The target was a metallophosphoesterase from Mesorhizobium.

Target sequence: MFFKPPVPATEYDVDTDCYSWDWGGLHLVQTHRFAGDTGHGAVSSLPWLKQDLATYAADGRPVILFQHYGWDTFSVERWDPAKRTYDDDGAGAPHWWSEADRQAMLAALKGYNVIAIFHGHQHEVPLIYKSDGLDLFKPKAAYMGGFALVRVTGDGMDVVLGEAAGDRGGVKFTSAFSKSLSL

Starting nanobody, numbered sequentially along the chain: QVQLQESGGGLVQAGGSLRLSCAVSGSGSISLFDDWYRQAPGKQRELVASLILDESTRYADSVKGRFTITRDNAKNTVYLQMNSLKPEDTAVYYCHAIIRLSLDTITVGDYWGQGTQVTVSS

Predicted structure:
């Protein structure tokens, strides 16, 4: 373990704080905002991600990624309701992450058995969707009580999205997904 | 306290149909996952169908288009409709469920039925 959180990391990159671990035949990867992010002086983690997948996932094992940005409309567009136009990030970019960044990440994932990407960013509306052959899951934000429950077996992956509805609403589940795994 | 009881098995000729039922008792919560498994003599138990939160389904390739999993929430009962049955479908069929321990938690229990025999004669 190369940093303070008690995460049983298989690989940790000190330059980007990205990390990965294995669990029950899965390879799991945390890329923070996204792999290849150089915003705010960050070092690109894209070389690290390519090496990590080549080292731990070349055998075709299922891979699950966790990151902040997704391929949903909110992540790929920056709409400013006050101006009624797409906002930029102060550098003239109308997107939270660029098409070039998204394509570079898709290229790094090509050929690996990526069965899911879990992401955040938009807080309020849970989503289950597909983009570029990827299955994507965005729970409601954790601070709003959102979560995902995931079952992975030799037969497939099943996902439910849910939320704790405050102190009196209990726990409810809002979305479900299921697919066979082709290993 | 939670109990799963299968019914509806039996002997049927090839091309016929059966409907299995799995009655769930002792639970005030709905299932998160409902599954049917089967085990033929000398073979490992295999997944047949899954129903996730009464919304999403998944089927083994060998039964796609012939079998349908459904749920009646009022009766707290899961069904497997088996059509166009083949001798290869002969097995003991088990229902399985993952059920919340209470409505205020995501802590779950894992429950199995005792199994019901399905025999498909040629």
């Amino acid at each position: 373990m190369f940093f303070k959180p008690p995460v049983p990391a298989t690989e940790y990159d000190v330059d980007t704080d990205c990390y990965s671990w294995d669990w029950g035949g899965l390879h799991l990867v945390q890329t923070h905002r996204f792999a290849g992010d150089t915003g705010h002086g960050a070092v690109s983690s894209l070389p690290w991600l390519k090496q990590d997948l080549a080292t731990y996932a070349a055998d075709g094992r299922p891979v699950i990624l966790f990151q902040h940005y997704g391929w949903d409309t909110f992540s790929v567009e920056r709409w400013d309701p006050a101006k009624r136009t797409y906002d930029d990030d102060g550098a003239g970019a109308p997107h939270w992450w660029s098409e070039a960044d998204r394509q570079a990440m898709l290229a790094a994932l090509k050929g690996y058995n990526v069965i899911a990407i879990f992401h955040g960013h938009q807080h309020e509306v849970p989503l289950i969707y597909k983009s570029d052959g990827l299955d994507l899951f965005k729970p409601k934000a954790a601070y709003m009580g959102g979560f995902a429950l995931v079952r992975v077996t030799g037969d497939g992956m099943d996902v439910v999205l849910g939320e704790a509805a405050g102190d009196r609403g209990g726990v409810k589940f809002t979305s479900a997904f299921s697919k066979s795994l082709s290993l | 306290q939670v109990q799963l009881q299968e019914s509806g098995g039996g002997l049927v000729q090839a091309g016929g149909s059966l409907r299995l039922s799995c009655a769930v008792s002792g639970s005030g919560s709905i299932s998160l996952f409902d599954d049917w498994y089967r085990q033929a003599p000398g073979k490992q138990r295999e997944l047949v169908a899954s129903l996730i939160l009464d919304e999403s389904t998944r089927y083994a390739d060998s039964v796609k288009g012939r079998f349908t999993i459904t749920r009646d929430n009022a009766k707290n009962t899961v069904y497997l409709q088996m059509n166009s049955l083949k001798p290869e479908d002969t097995a003991v069929y088990y229902c399985h469920a993952i059920i919340r321990l209470s409505l205020d938690t995501i802590t779950v229990g894992d429950y199995w039925g005792q199994g019901t025999q399905v025999t498909v004669s040629s």

All structures and binding outcomes here were predicted by modelling the complex, and none was measured.

The first variant was E55R/R100V/L103S/I106L. Binder residues E55, in CDR2, and R100, in CDR3, had hydrogen-bonded to the target backbone at A176 and V171, respectively. Further along CDR3, L103 had grazed target G170 and V171, and I106 had rested against target F147 and V171. This variant was predicted to bind more tightly than the start and became the working design. R55 hydrogen-bonded to the target backbone at F173 and T174, and binder R58 gained a bond to the backbone of target K179. V100 kept only the contact with target F173, S103 remained peripheral, and L106 lay against target F147, L149 and F173. Added hydrogen bonds and broader hydrophobic contact may have helped, but no substitution was tested alone.

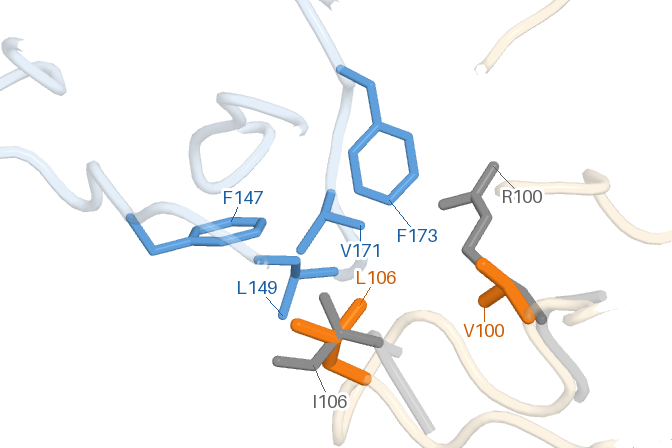
I106L and R100V are shown with old side chains in gray, new ones in orange, and target F147, L149, V171 and F173 in blue. Throughout, dashed lines are the polar contacts of just the one model drawn; the description keeps to bonds found in a majority of the models.

T107E altered a CDR3 residue that had no stable contact with the target. Carrying it, the binder was essentially unchanged in predicted binding, and the substitution was not kept. Glutamate found no partner either, which probably explained why the added charge mattered so little.

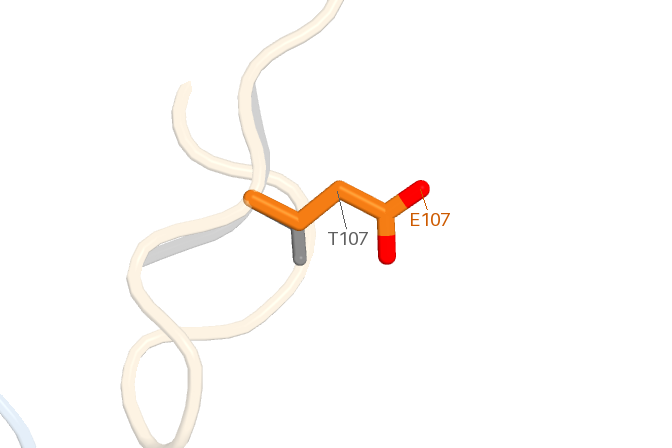
T107E is shown with no target residue near enough to draw.

L53N replaced a CDR2 leucine that had touched target V160, F173 and A176. Its computed effect on binding was favorable, and it entered the working design. Asparagine kept the first two contacts. Binder R55 now lay against target S175 and A176 and binder L32 against target L149, while binder L106 left target F173. A polar residue was no obvious match for this hydrophobic patch, so the benefit may have come from these shifts around it.

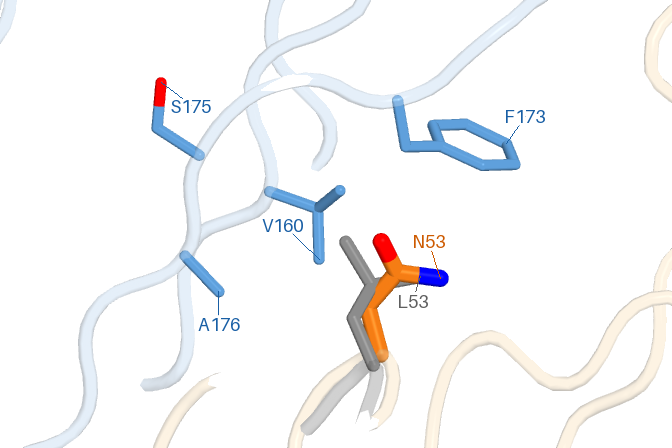
L53N is shown beside target V160, F173, S175 and A176.

Next came F33N/S56T/T57V/R58N. In CDR1, F33 had covered target R151, D158 and V160. In CDR2, S56 had touched target A176 and F177 and bonded to the backbone of target S178, which binder T57 only brushed. Binder R58 had formed a salt bridge with target D158 and hydrogen bonds to target S178 and the backbones of D155 and K179. The predicted outcome was a steep decline, and the variant was dropped. It could not be placed reliably on the target. Losing the aromatic ring and the arginine network was a plausible cause, though the substitutions could not be separated here.

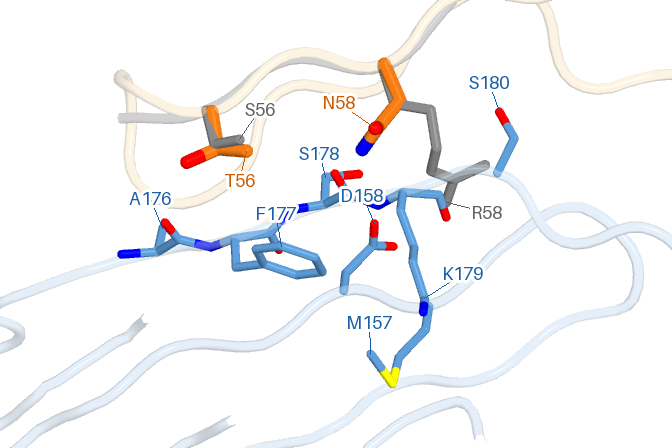
R58N and S56T are overlaid on the working design's pose, near target D158 and A176 through S180.

R58D changed only that arginine, the partner of target D158. It was expected to weaken the complex greatly, so R58 stayed. No dependable binding arrangement emerged. Aspartate was probably too short to maintain the hydrogen bonds, and it would have brought a negative charge toward that of target D158.

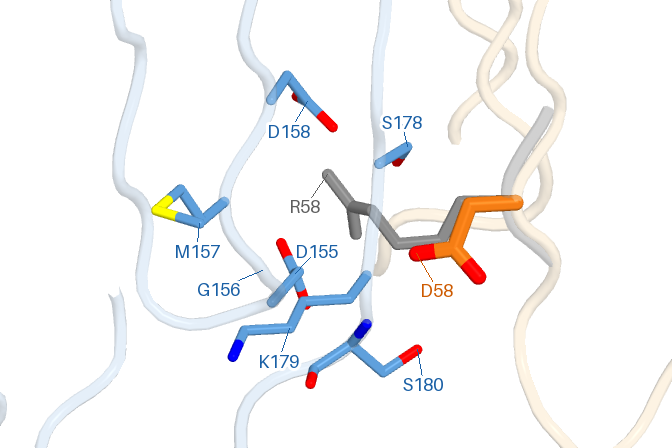
R58D is overlaid on the working design's pose, near target D155, D158, S178 and K179.

L32F enlarged a CDR1 residue that had sat against target L149 and F173. This variant was predicted to bind far less tightly than the working design and was set aside. Phenylalanine additionally reached target F147 and V160, but binder N53, R55 and S56 lost their contacts with target V160, S175 and F177, respectively. The larger ring may have gained its local contacts at the cost of unseating CDR2.

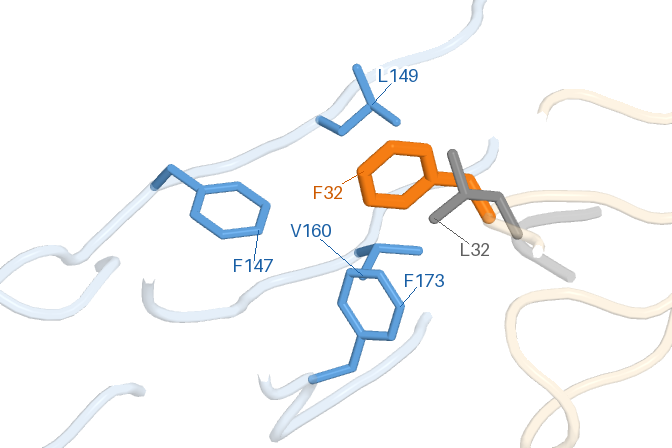
L32F is shown among target F147, L149, V160 and F173.

F33W/D35Y/N53W/R55S changed both CDR1 and CDR2. Binder F33 had lain against target R151, and binder D35 had formed a salt bridge with that same arginine. N53 had touched target V160 and F173, and R55 had bonded to the target backbone. With these substitutions, the binder was severely impaired in modelled binding, and none was retained. W33 spread onto target L149 and V159, Y35 hydrogen-bonded to target R151 and D158, and W53 lay along target F173 through S175. However, the salt bridge was gone, S55 made no lasting contact, and binder L32 and S56 lost contacts. The added aromatic surface apparently could not make up for these losses.

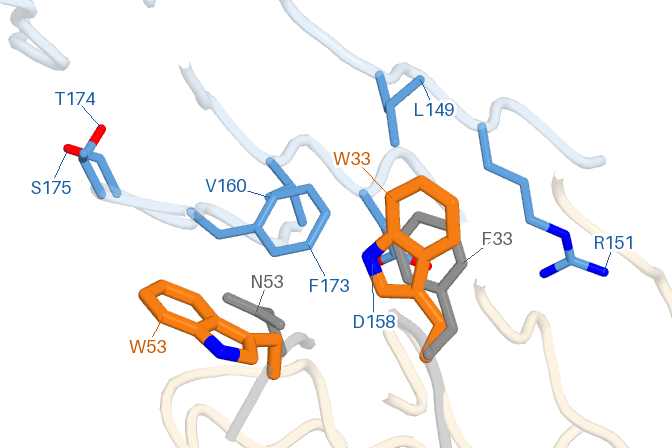
F33W and N53W are shown with target L149, R151, D158, V160 and F173 through S175.

I30S/N53H/R55I/R58F replaced CDR1 residue I30, which had touched target F173, along with three CDR2 residues, including both hydrogen-bonding arginines. The predicted effect was strongly detrimental, and the working design stood. The variant's position on the target was uncertain. Isoleucine and phenylalanine side chains could supply neither charge nor hydrogen bonds, which offered a likely, though unisolated, explanation.

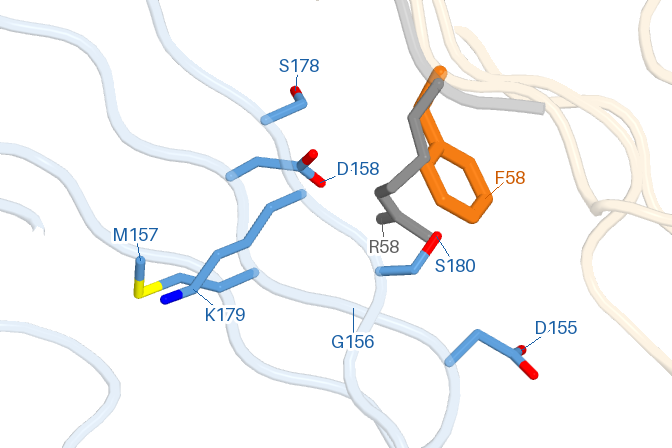
R58F is shown near target D155, D158 and S178 through S180.

A single change, D35W, was made at the binder aspartate that had paired with target R151. Computed binding fell sharply, and the substitution was discarded. Modelling gave no trustworthy placement, so the lost charge, the added bulk or both could have been responsible.

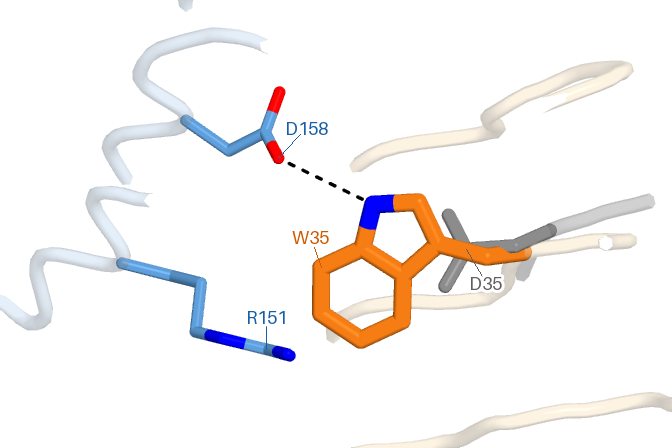
D35W is shown beside target R151 and D158.

D35G instead removed the side chain facing target R151 altogether. It too was expected to weaken the complex greatly, and D35 remained. Again the binder had no well-defined position. Since both a very large residue and the smallest one fared badly, the missing salt bridge was the simplest shared explanation.

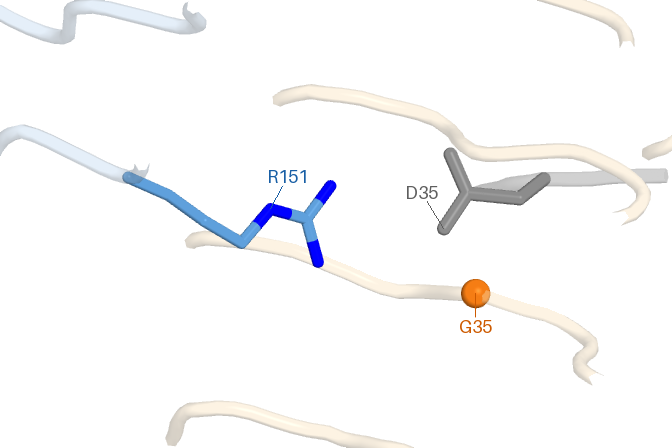
D35G is shown beside target R151.

N53L/R55E/S56A/T107D restored two starting residues and changed two others. N53 had touched target V160 and F173, R55 and S56 had bonded to the target backbone, and T107 had lacked a partner. The variant was predicted to bind about as tightly as the working design and was not adopted. L53 and E55 regained their contacts with target A176, A56 still touched target A176 and F177 without the hydrogen bond, and D107 stayed free. The contacts did not explain why undoing L53N carried no apparent cost in this combination.

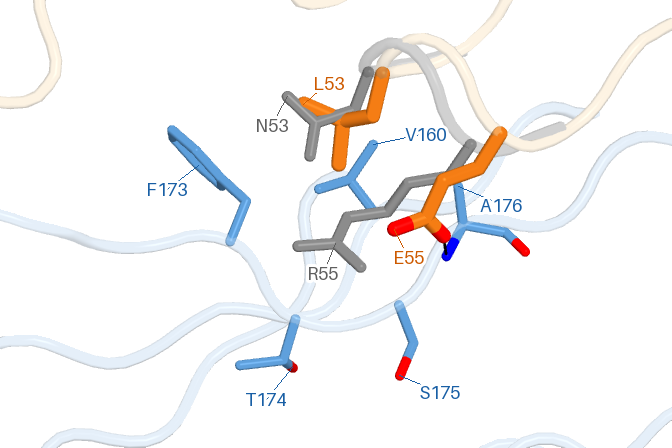
R55E and N53L are shown with target V160 and F173 through A176.

N53T placed a branched polar residue where asparagine had met target V160 and F173. Carrying it, the binder was impaired in predicted binding, so N53 was kept. Threonine touched the same two residues, but binder V100 lost contact with target F173. Side-chain shape therefore seemed to matter here, and polarity alone was not enough.

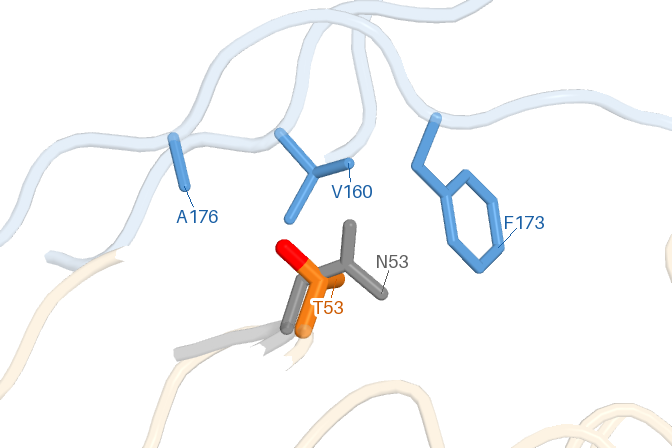
N53T is shown beside target V160, F173 and A176.

F33E put an acid in place of the CDR1 ring that had covered target R151, D158 and V160. Its modelled effect was highly detrimental, and it was rejected. No reliable structure of the complex resulted. Although glutamate might have paired with target R151, it probably gave up hydrophobic contact with V160 and was repelled by D158.

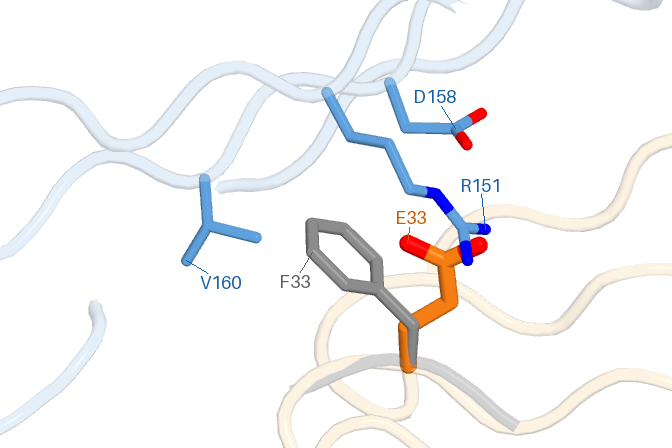
F33E is overlaid on the working design's pose, near target R151, D158 and V160.

The binder was then given N53F/S56A/S103T/D104L. In CDR2, N53 had touched target V160 and F173, and S56 had bonded to the backbone of target S178. In CDR3, S103 had rested on target G170, and D104 had bonded to that glycine's backbone. The predicted outcome was little change, and the working design stayed as it was. T103 made a backbone-to-backbone hydrogen bond with target V171, and L104 touched target G169. F53 kept only target F173, while binder positions 55, 56 and 104 each lost a hydrogen bond. Gains and losses may have roughly cancelled.

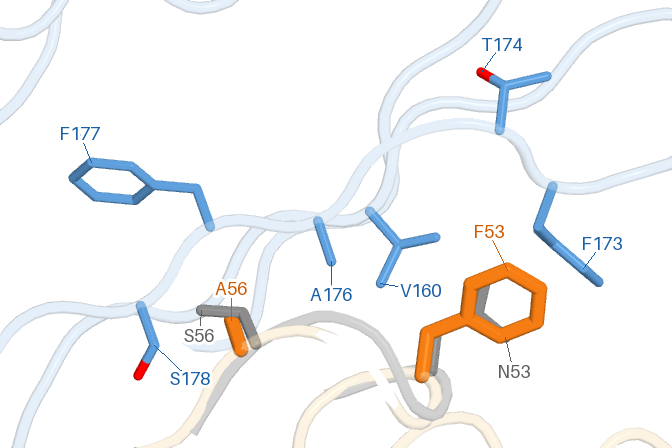
S56A and N53F are shown with target V160, F173 and A176 through S178.

In I30T/I52Q/R58K/D104L, the replaced binder residues were I30, against target F173; I52, against target D158, A176 and S178; R58, paired with target D158; and D104, bonded to target G170. The combination was expected to weaken the complex substantially and was not carried forward. Its contacts could not be assigned with confidence. Lysine preserved the charge but may have been unable to reproduce arginine's several hydrogen bonds, and replacing two isoleucines with polar residues could also have contributed.

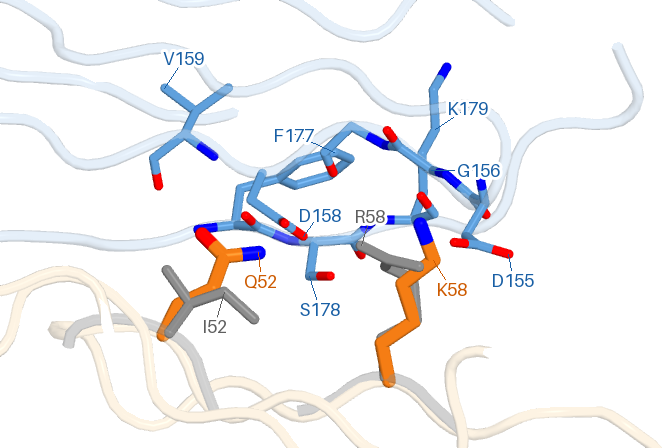
R58K and I52Q are overlaid on the working design's pose, near target D155, D158, S178 and K179.

S103F/L106I altered CDR3, where S103 had touched target G170 and L106 had touched target F147 and L149. This variant was predicted to bind less tightly and was left behind. F103 reached target V171 and F173, but I106 only skimmed target L149, and binder V100 lost target F173. The new ring apparently did not compensate for the looser hydrophobic contact beside it.

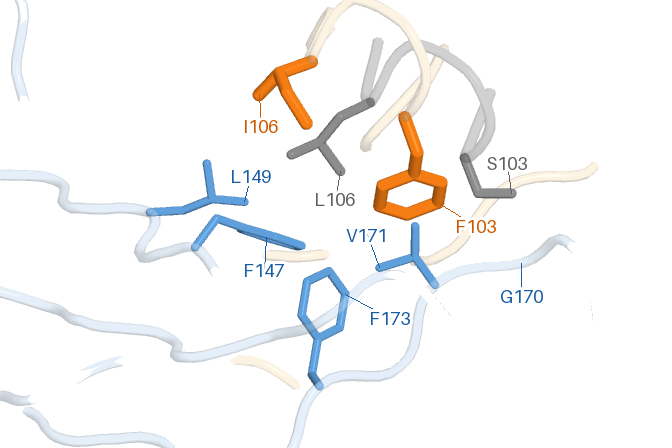
S103F and L106I are shown with target F147, L149, G170, V171 and F173.

S29I/S56T changed a CDR1 serine with no steady target contact and the CDR2 serine that had lain along target A176 through S178. With this pair, the binder was improved in computed binding, and it became the working design. I29 also made no steady contact, while T56 touched target A176 and F177 but lacked the hydrogen bond to S178. These contacts did not explain the gain. Threonine's preference for an extended backbone might have helped, but neither substitution was tested alone.

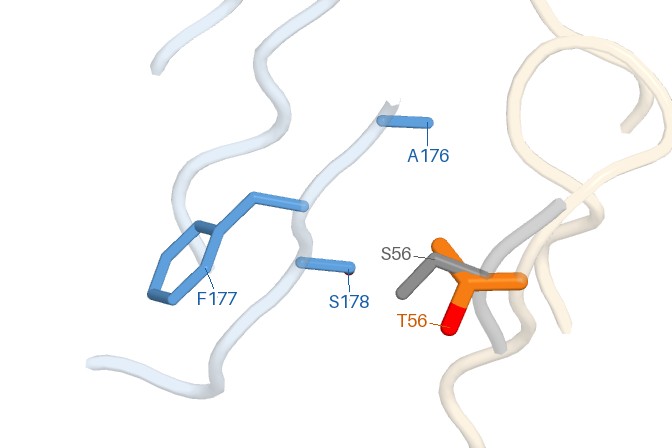
S56T is shown beside target A176, F177 and S178.

I30P/F33L/R55Y/Y59T affected two CDR1 contacts, I30 with target F173 and F33 with target R151, D158 and V160. In CDR2, R55 had bonded to the target backbone and Y59 had grazed target S180. The predicted effect was severely detrimental, and the variant was discarded. It had no convincing placement on the target. Proline may have distorted CDR1, and the loss of the F33 ring or the R55 hydrogen bonds may have added to the cost.

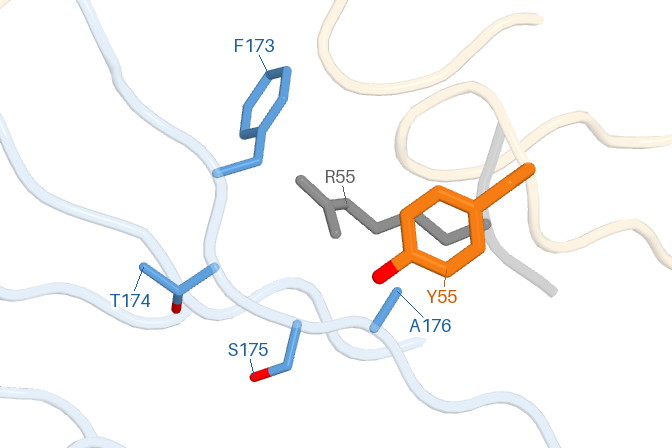
R55Y is shown along target F173 through A176.

The best design overall carried S29I/L53N/E55R/S56T/R100V/L103S/I106L. It was predicted to bind far better than the starting nanobody, and its interface was modelled with confidence.

Final sequence: QVQLQESGGGLVQAGGSLRLSCAVSGSGIISLFDDWYRQAPGKQRELVASLINDRTTRYADSVKGRFTITRDNAKNTVYLQMNSLKPEDTAVYYCHAIIVLSSDTLTVGDYWGQGTQVTVSS

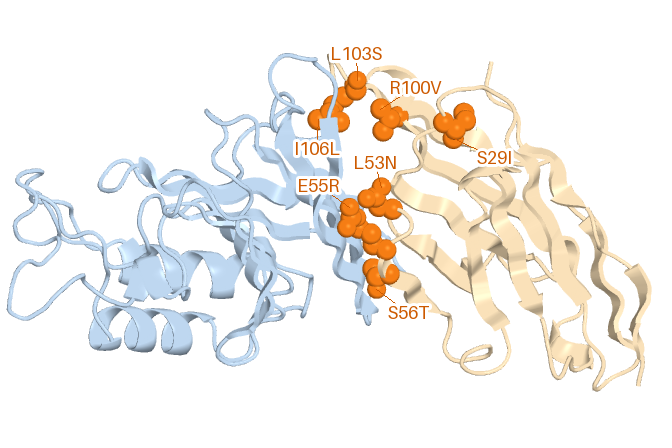
The whole final complex is shown with the target in pale blue, the binder in pale orange, and side chains differing from the start as orange spheres.

Taken together, the predictions favored a binder that met the target's strands with two salt bridges, binder D35 to target R151 and binder R58 to target D158, and with binder F33 lying across both target residues and V160. Every variant that changed one of these three binder positions fared far worse. On the target's hydrophobic patch of F147, L149, V171 and F173, the predictions favored moderately sized aliphatic side chains, as in binder I30, L32, V100 and L106, though only position 32 was tested alone. Along target F173 through S178, they favored asparagine at binder position 53 and, on less direct evidence, an arginine at 55 to bond with the backbone and a small residue such as threonine at 56. Binder position 107 tolerated an acid without benefit. The changes to avoid were breaking either salt bridge, placing an acid at binder position 33 or 58 near target D158, and enlarging binder L32 to an aromatic ring, even though that ring reached more of the target.